Residue replacements in an antibody Fv modelled against a bacterial plasmid stabilization protein

The surface that the binder covers on this bacterial plasmid stabilization protein is mainly a loop of aromatic, polar and charged residues, bordered by neighbouring strands. The binder is an antibody Fv, which approaches it with the complementarity-determining regions (CDRs) of both chains. All structures here are computed, and every binding outcome is inferred from them without measurement.

Target sequence: MTIIKDVYFMNRLYIILRYIARDKKSASKKFENELNQKIKALIDSPYKYRASYYFESNEYRDLIYHGYTIIYKVQSDKILVLDIFKWQEK

Starting design: VH: EVQLVESGGGLVQPGRSLKLSCLASGSPISSLAMKWIRQAPGKGLEWVASILAGSDTTYYADTVKGRFTISRDNARNTLYLQMTSLRSEDTALYYCAAKKVIDRNVTLAFWGPGTVVTVSS VL: EIVLTQSPTTMAASPGEKVTLNCLASSSVSDITWYQQKSGASPKLWIYGTSKLASGVPNRFSGSGSGTSYSLAISSMEAEDVATYYCLHKDENYRYTFGAGTKLELK

Structure prediction before any mutation:
């Protein structure tokens, strides 16, 4: 089972990392490293996180990390990491 | 385009059972998140039950929990609502409603015309 | 559990009038969906994500709000807008809560 990161996810992650780095570069690196480890760990536990609030499907999952939501899809041979965004407190 | 058609409604006595069907066309039911919504005569909309796409994970309104069972058969492209221990307050027009799983920000966009259930002595 | 209170229960408007329908949540919610239901018809998705118009919805409709207070507005009432409008909230367990509806009539 492999992890594939969608270009949309990578682009939005880059924006988030740049935002954090403007405040503190070490915090941005820590964020990236910890997030990558959590994503890598999905190979061993693909269904660890809840079914996605947005998709209402068992195959789509919401990983929560420091107030960010990472949407990923579980397929038989791969995990597609699709998006990252901040949860809106409305 | 996704189309939904409900059937199986009718007049039944309190305490009896009834099974509703919702036939989907234009998309595999496996790609839909589906729900039963009901509307009592002259009243508003009430959510009854949900089933997640890609699993048998189900959720129920408190008013029907333990009495109603939502299920689907992917091979027949059909959603079901098994109703037992029916009460007069279950009298309503029952809608089958769905969203495409891929449409992440959209709620129930596809609705059938509904099937009437009347629970009366 | 969230309760959605719609006001007014019934409203009448003349052609060309601005209309505002309100949906008050008992506690803060992330967004609200609106459905239009004409007499004898199934509900139609009208506004989703608080402010996004569903396909085919005229631009005179808008949605807004945040926290507990949400609204659907019609900038200029037309006869075809006569319907009952329902607001909806979806929770994290995919439970749907509808408001009781606002019946919009032509004056």

Binder residues carry the prefix H: (heavy chain) or L: (light chain), target residues carry none, and numbering is sequential along each chain. Each step modifies the baseline, meaning the best design so far.

The first step examines L:p.Tyr94Leu with L:p.Tyr96Leu, both in CDR-L3, and the result is a predicted gain in binding over the starting design. L:Tyr94 hydrogen-bonds to the Ala51 backbone and lies against Ser52, Tyr53 and Glu56, whereas leucine retains only Tyr53 and Glu56. L:Leu96 gives up the tyrosine's hydrogen bond to Glu56 and finds no lasting partner. These lost contacts do not explain the gain. Both leucines enter the baseline.

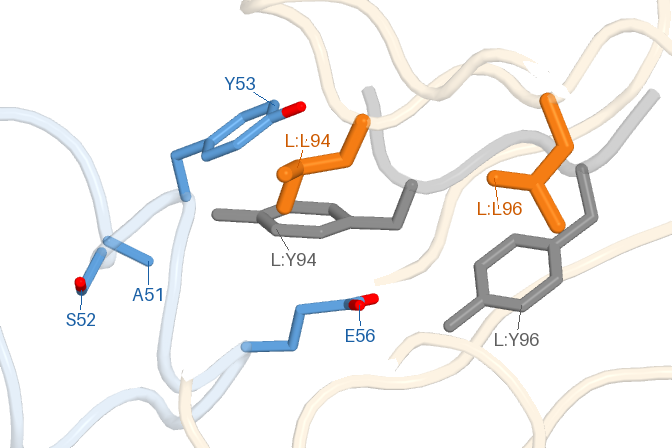
L:p.Tyr94Leu and L:p.Tyr96Leu beside Ala51, Ser52, Tyr53 and Glu56, with old side chains gray, new ones orange and target residues blue. Only one of the repeated predictions is pictured each time, with dashes for its possible hydrogen bonds; a bond that most other predictions lack is treated as absent in the text.

Owing to H:p.Ala53Leu and L:p.Leu94Val, the modelled complex weakens sharply, and no reliable pose emerges. In the baseline, H:Ala53 of CDR-H2 rests against Ser57 and forms backbone hydrogen bonds with Glu56 and Asn58. A branched, nonpolar leucine may fit this close polar contact badly, while the shorter valine may fall short of Tyr53. The pair is discarded.

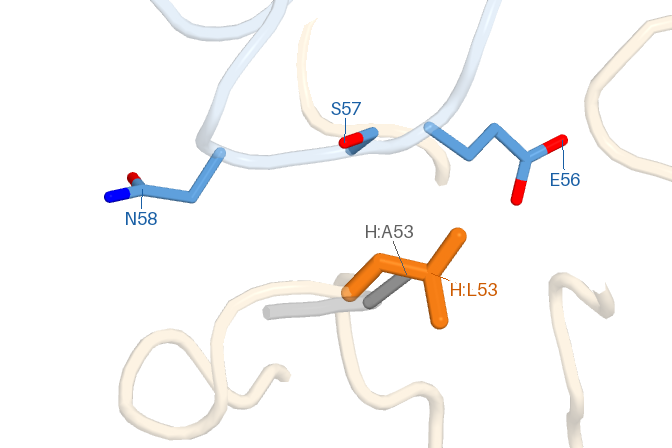
H:p.Ala53Leu beside Glu56, Ser57 and Asn58.

Modelling H:p.Lys99Tyr with H:p.Arg104Gly, both in CDR-H3, suggests far poorer binding, with no dependable placement of the binder. H:Lys99 donates a hydrogen bond to the Tyr54 backbone, and H:Arg104 lies along Tyr54 and Phe55 while forming a salt bridge with Asp83. Glycine has no side chain to cover those rings, and tyrosine lacks lysine's flexible, charged tip. Either loss could matter, and the baseline stands.

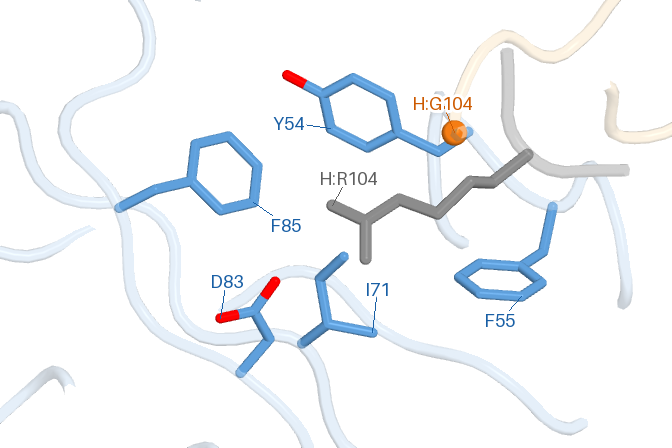
H:p.Arg104Gly, placed on the baseline pose, with Tyr54, Phe55, Asp83 and Phe85.

Put simply, L:p.Lys90Tyr and L:p.Asp91Trp make this binder stick much less tightly in prediction, leaving its position uncertain. L:Lys90 of CDR-L3 packs against Tyr53 and Glu56, shares hydrogen bonds with Tyr53 and forms a salt bridge with Glu56, whereas L:Asp91 only grazes Tyr53. Removing the lysine's charge is therefore the likelier cause. Neither replacement is kept.

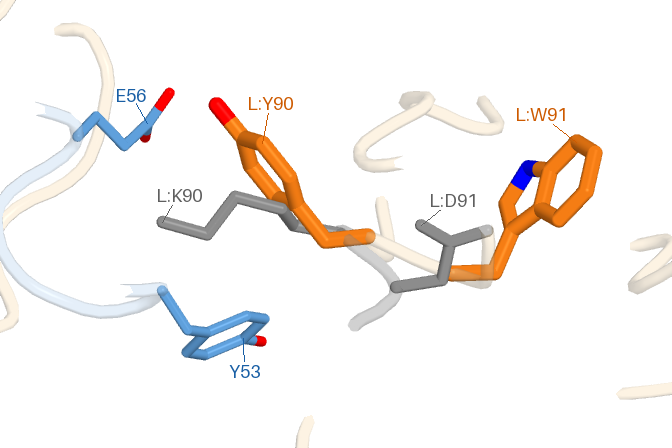
L:p.Lys90Tyr and L:p.Asp91Trp, placed on the baseline pose, with Tyr53 and Glu56.

The H:p.Arg104Phe and L:p.Leu94Ile form of the binder is expected to grip the target about as tightly as the baseline. Phenylalanine forfeits the Asp83 salt bridge but keeps Tyr54 and Phe55 and adds Phe85, while isoleucine keeps Glu56 and loses Tyr53. Nearby, H:Asn105 engages Tyr54, H:Val101 leaves Phe55, and the H:Lys99 hydrogen bond moves from the Tyr54 backbone to that of Phe55. Aromatic packing and these adjustments may offset the lost salt bridge. The baseline is unchanged.

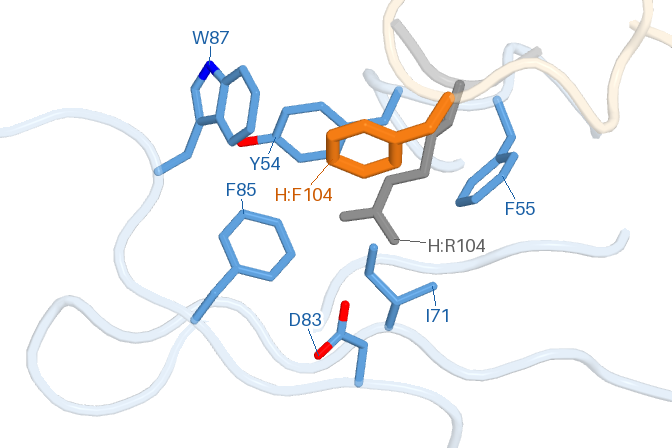
H:p.Arg104Phe among Tyr54, Phe55, Asp83 and Phe85.

Binding is next examined for H:p.Met34Val with L:p.Glu92Tyr, and the computed result is a gain over the baseline. Position H:34, in CDR-H1, has no persistent target contact with either side chain. In CDR-L3, L:Glu92 merely brushes Arg50 and Tyr53, whereas tyrosine settles against Tyr53; H:Leu52 also gains contact with Ala51. Pairing two aromatic rings is a plausible benefit, although an indirect effect of the valine cannot be excluded. Both are carried forward.

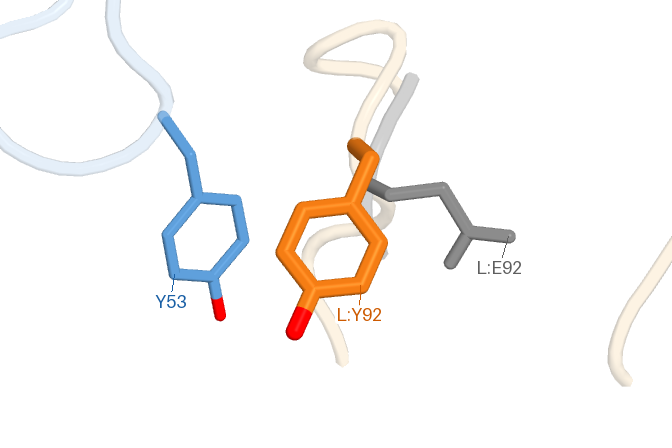
L:p.Glu92Tyr beside Tyr53.

With L:p.Val29Ile and L:p.Asp91Trp, the predicted complex weakens. Position L:29, in CDR-L1, stays clear of the target, and tryptophan at L:91 skims Tyr53 just as aspartate does, so the added bulk brings no direct packing. L:Ser30 gains Gln88, but L:Leu94 loses Glu56. The pair is dropped. Since a pose survives with this tryptophan, the earlier collapse with L:p.Lys90Tyr points more firmly to the lysine.

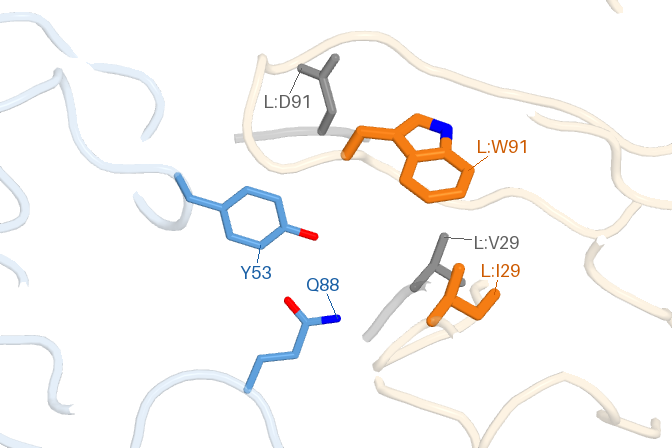
L:p.Asp91Trp and L:p.Val29Ile with Tyr53 and Gln88.

Evaluating H:p.Lys99Leu with L:p.Ser30Ala suggests much poorer predicted binding. Leucine lies against Glu56 but cannot donate lysine's hydrogen bond to the Tyr54 backbone. In CDR-L1, alanine loses serine's contact with Trp87 and only brushes Gln88 and Lys90 of the target. The binder shifts, so that H:Arg104 reaches Tyr8 and H:Val106 reaches Tyr54, while H:Leu52 leaves Ala51, Ser57 and Asn58. One or both original residues probably help to position the Fv, and both remain.

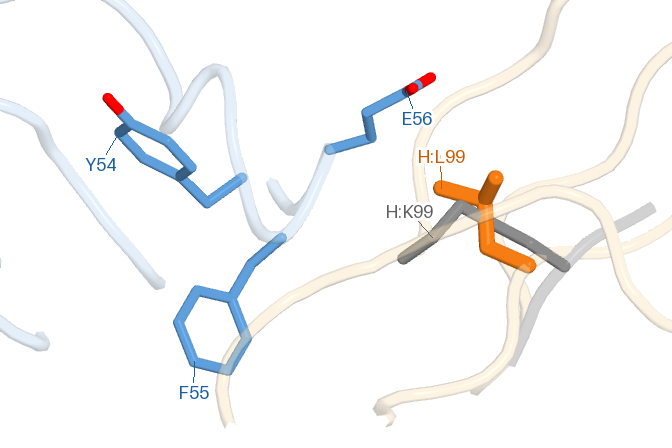
H:p.Lys99Leu beside Tyr54, Phe55 and Glu56.

In plain terms, H:p.Ser55Tyr and L:p.Asp91Gly make the modelled binder adhere far less tightly, and it finds no convincing pose. H:Ser55 of CDR-H2 sits against Asn58, where a large ring may be hard to accommodate. L:Asp91 has little target contact to lose, but glycine could loosen the backbone next to L:Lys90. These possibilities cannot be separated, and the baseline is retained.

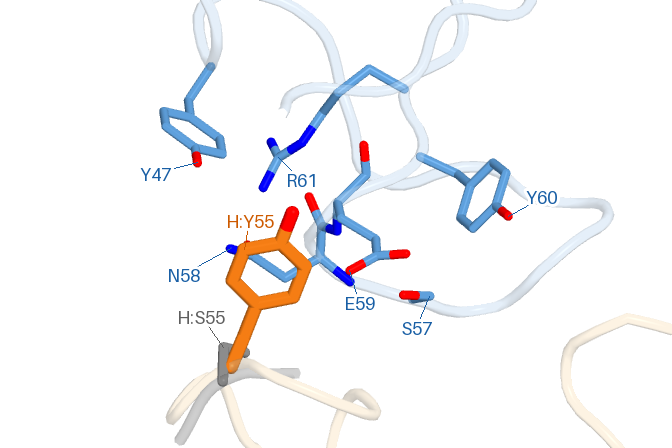
H:p.Ser55Tyr, placed on the baseline pose, with Ser57, Asn58, Glu59 and Tyr60.

The form carrying H:p.Ala33Lys and L:p.Thr50Trp is predicted to grip much less tightly, with no trustworthy arrangement of the complex. H:Ala33 of CDR-H1 lies directly against Glu56, while L:Thr50 of CDR-L2 makes no regular target contact. Lysine might seem a natural partner for glutamate, but Glu56 already pairs with H:Lys35 and L:Lys90, and another long cation may crowd the site. The tryptophan could also contribute. Both are set aside.

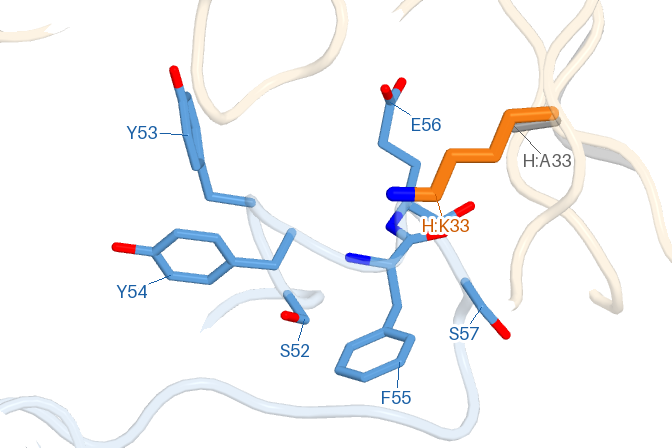
H:p.Ala33Lys, placed on the baseline pose, with the target loop from Ser52 to Ser57.

For L:p.Lys90Pro with L:p.Tyr92Arg, the predicted result is a large loss relative to the baseline, and the binder cannot be placed with confidence. Proline has neither the charge that pairs L:Lys90 with Glu56 nor a backbone amide hydrogen, and it constrains the loop. Arginine removes the ring that L:Tyr92 sets against Tyr53. Both replacements thus probably disturb the hold on Tyr53, and neither is adopted.

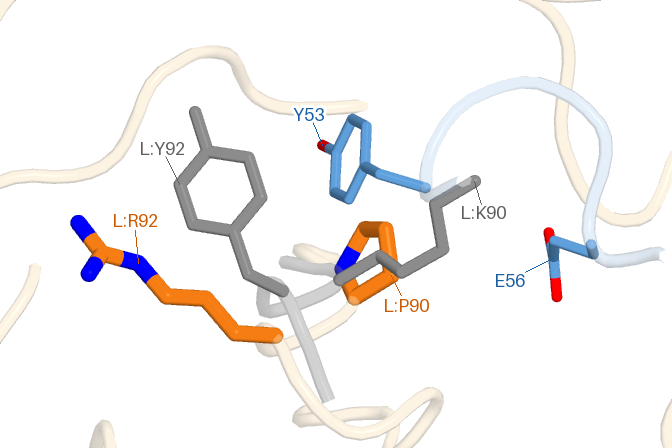
L:p.Lys90Pro and L:p.Tyr92Arg, placed on the baseline pose, with Tyr53 and Glu56.

Owing to H:p.Ala53Asn and L:p.Ser30Gln, the computed complex strengthens. Asparagine keeps the Ser57 packing and the backbone bond with Asn58, and exchanges the backbone bond with Glu56 for a hydrogen bond to Ser57. Glutamine preserves the contact with Trp87 and adds a hydrogen bond to it. H:Leu52 leaves Glu56, but H:Lys99 now touches that residue and bonds to the Phe55 backbone, and H:Thr107 hydrogen-bonds to Glu56. The amide side chains appear to suit their partners, though their separate shares are unknown. Both join the baseline.

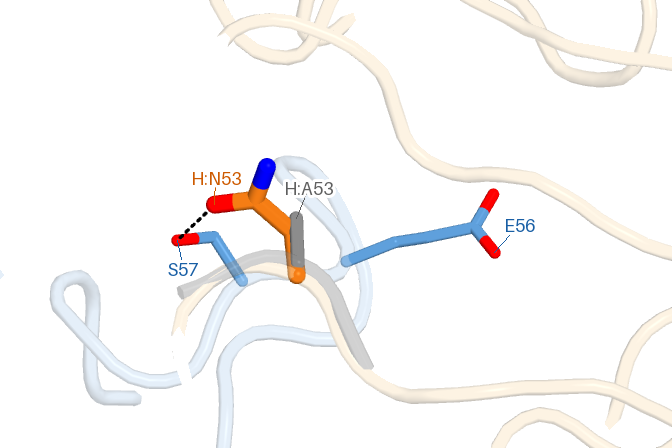
H:p.Ala53Asn beside Glu56 and Ser57.

Modelling H:p.Asn53Ala with L:p.Lys90Ser suggests far poorer binding, and no credible pose remains. The reversion removes the side chain that bonds to Ser57, and serine is too short and lacks the charge to reproduce lysine's salt bridge with Glu56. Because earlier baselines dock with alanine at H:53, the lysine is probably the larger loss. The baseline holds.

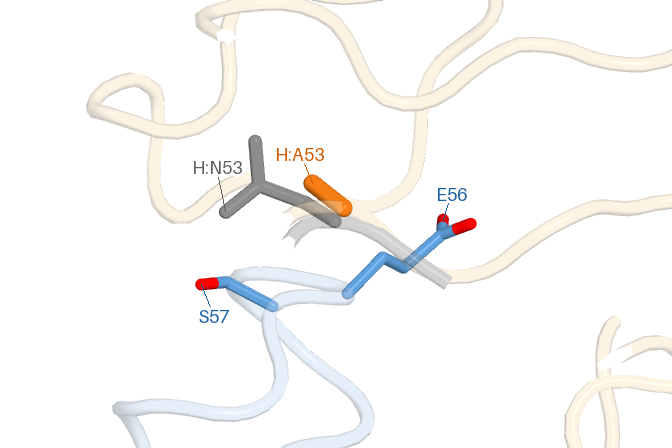
H:p.Asn53Ala beside Glu56 and Ser57.

Put simply, H:p.Asn53Ala and L:p.Leu94Tyr make the binder stick less tightly in the model. Alanine regains the backbone bond with Glu56 but loses the hydrogen bond to Ser57. Tyrosine bonds to the Ala51 backbone and touches Ala51, Ser52 and Glu56, but gives up Tyr53. Although H:Ala33 and H:Leu52 return to Glu56 and L:Tyr92 bonds to Arg50, the recently acquired contacts of H:Lys99 and H:Thr107 disappear, which may outweigh those additions. Both reversions are rejected.

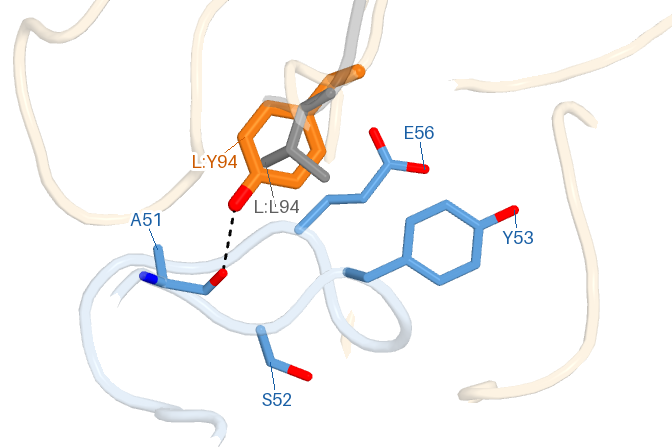
L:p.Leu94Tyr beside Ala51, Ser52, Tyr53 and Glu56.

The H:p.Ser55Gly and H:p.Ile102Val form is expected to grip the target far less tightly. Glycine reduces serine's packing against Asn58 to a glancing contact. At H:102, in CDR-H3, isoleucine grazes Phe55 and valine grazes Phe55 and Tyr60, while H:Ala33 gains contact with Glu56. Such modest changes hardly account for so large a loss, although glycine may make CDR-H2 more mobile. Neither is retained.

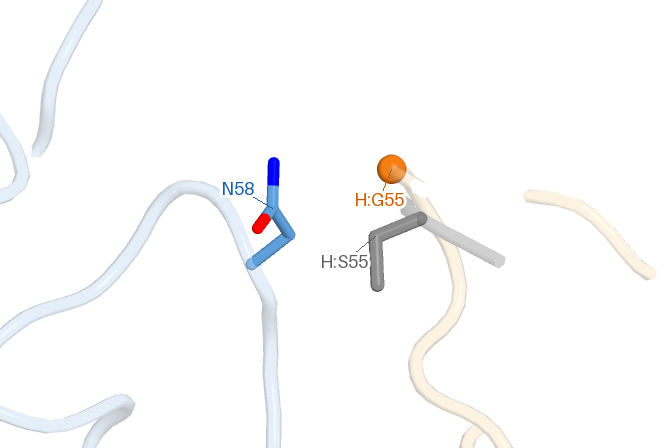
H:p.Ser55Gly beside Asn58.

Examining H:p.Ile102Leu with H:p.Arg104Tyr gives a predicted loss in binding relative to the baseline. Leucine stays peripheral, just reaching Phe55 and Tyr60. Tyrosine covers Tyr54 and Phe55 but loses the Asp83 salt bridge, without the Phe85 packing that phenylalanine achieves. H:Leu52 regains Glu56, yet the hydrogen bonds from H:Lys99 to Phe55 and from H:Thr107 to Glu56 vanish. The lost polar contacts may go uncompensated here, and the baseline is kept.

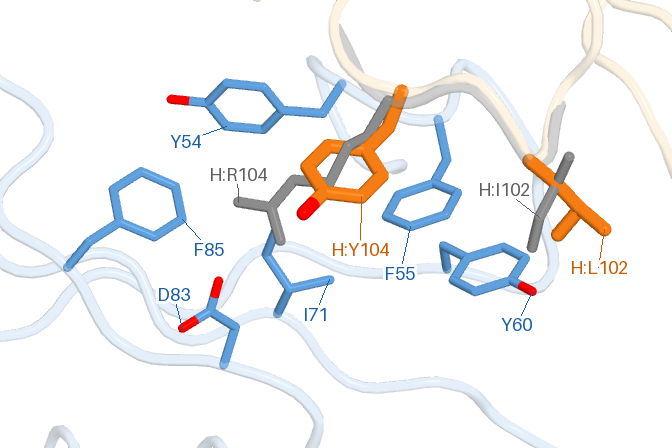
H:p.Arg104Tyr and H:p.Ile102Leu with Tyr54, Phe55, Tyr60, Asp83 and Phe85.

With H:p.Ala33Lys and H:p.Lys99Ala, the modelled complex weakens greatly and has no well-defined pose. Alanine at H:99 cannot supply the lysine's hydrogen bonds to the Tyr54 and Phe55 backbone, and is unlikely to reach Glu56. A lysine at H:33, where alanine only skirts Glu56, preserves the net charge but apparently cannot stand in from that position, and may itself obstruct. The pair is not taken forward.

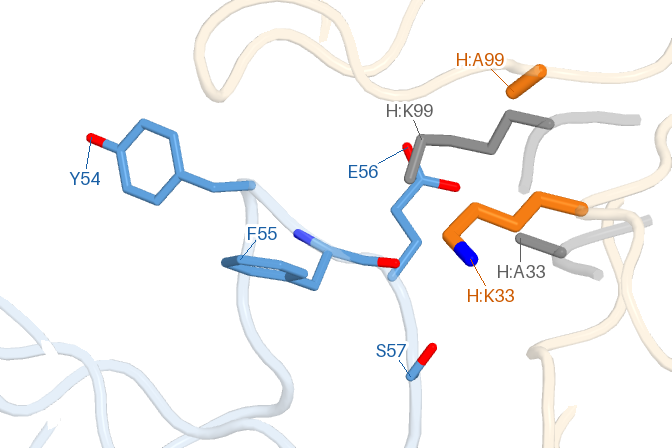
H:p.Ala33Lys and H:p.Lys99Ala with Tyr54, Phe55, Glu56 and Ser57.

The best design overall combines H:p.Met34Val, H:p.Ala53Asn, L:p.Ser30Gln, L:p.Glu92Tyr, L:p.Tyr94Leu and L:p.Tyr96Leu. It is predicted to bind far better than the starting design, and its interface is modelled with confidence.

Final design: VH: EVQLVESGGGLVQPGRSLKLSCLASGSPISSLAVKWIRQAPGKGLEWVASILNGSDTTYYADTVKGRFTISRDNARNTLYLQMTSLRSEDTALYYCAAKKVIDRNVTLAFWGPGTVVTVSS VL: EIVLTQSPTTMAASPGEKVTLNCLASSSVQDITWYQQKSGASPKLWIYGTSKLASGVPNRFSGSGSGTSYSLAISSMEAEDVATYYCLHKDYNLRLTFGAGTKLELK

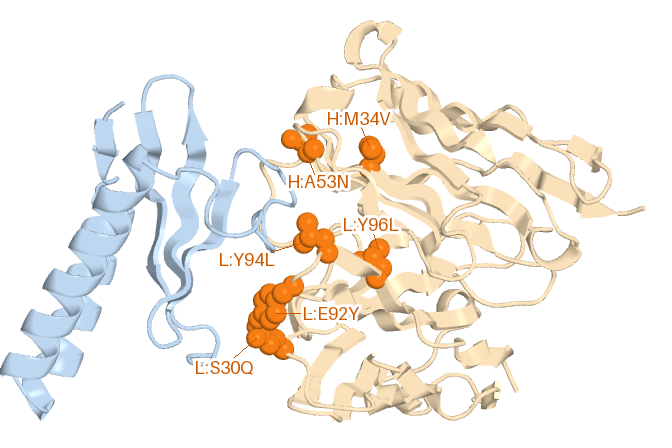
The whole final complex, with the target pale blue, the binder pale orange and side chains that differ from the start as orange spheres.

Taken together, the predictions favor a binder that surrounds Glu56 with well-placed lysines and covers the aromatic residues beside it. H:Lys35 and L:Lys90 supply the salt bridges, H:Thr107 adds a hydrogen bond, and H:Lys99 binds the adjacent backbone. Tyr53 is best met by an aromatic ring at L:92 and leucine at L:94, the latter accompanied by leucine at L:96. Tyr54 and Phe55 appear to need a large side chain at H:104, preferably arginine reaching Asp83, although a variant with phenylalanine reaching Phe85 holds level. Amides at H:53 and L:30 suit Ser57 and Trp87, and serine at H:55 suits Asn58. H:Leu52 and H:Val101 provide further packing but, like H:Lys35 and H:Thr107, are never varied.

Because the replacements come in pairs, these preferences remain inferences. The predictions argue against replacing L:Lys90 or H:Lys99, adding a lysine at H:33, placing leucine at H:53, exchanging H:Ser55 for tyrosine or glycine, and putting glycine at H:104 or tryptophan at L:91.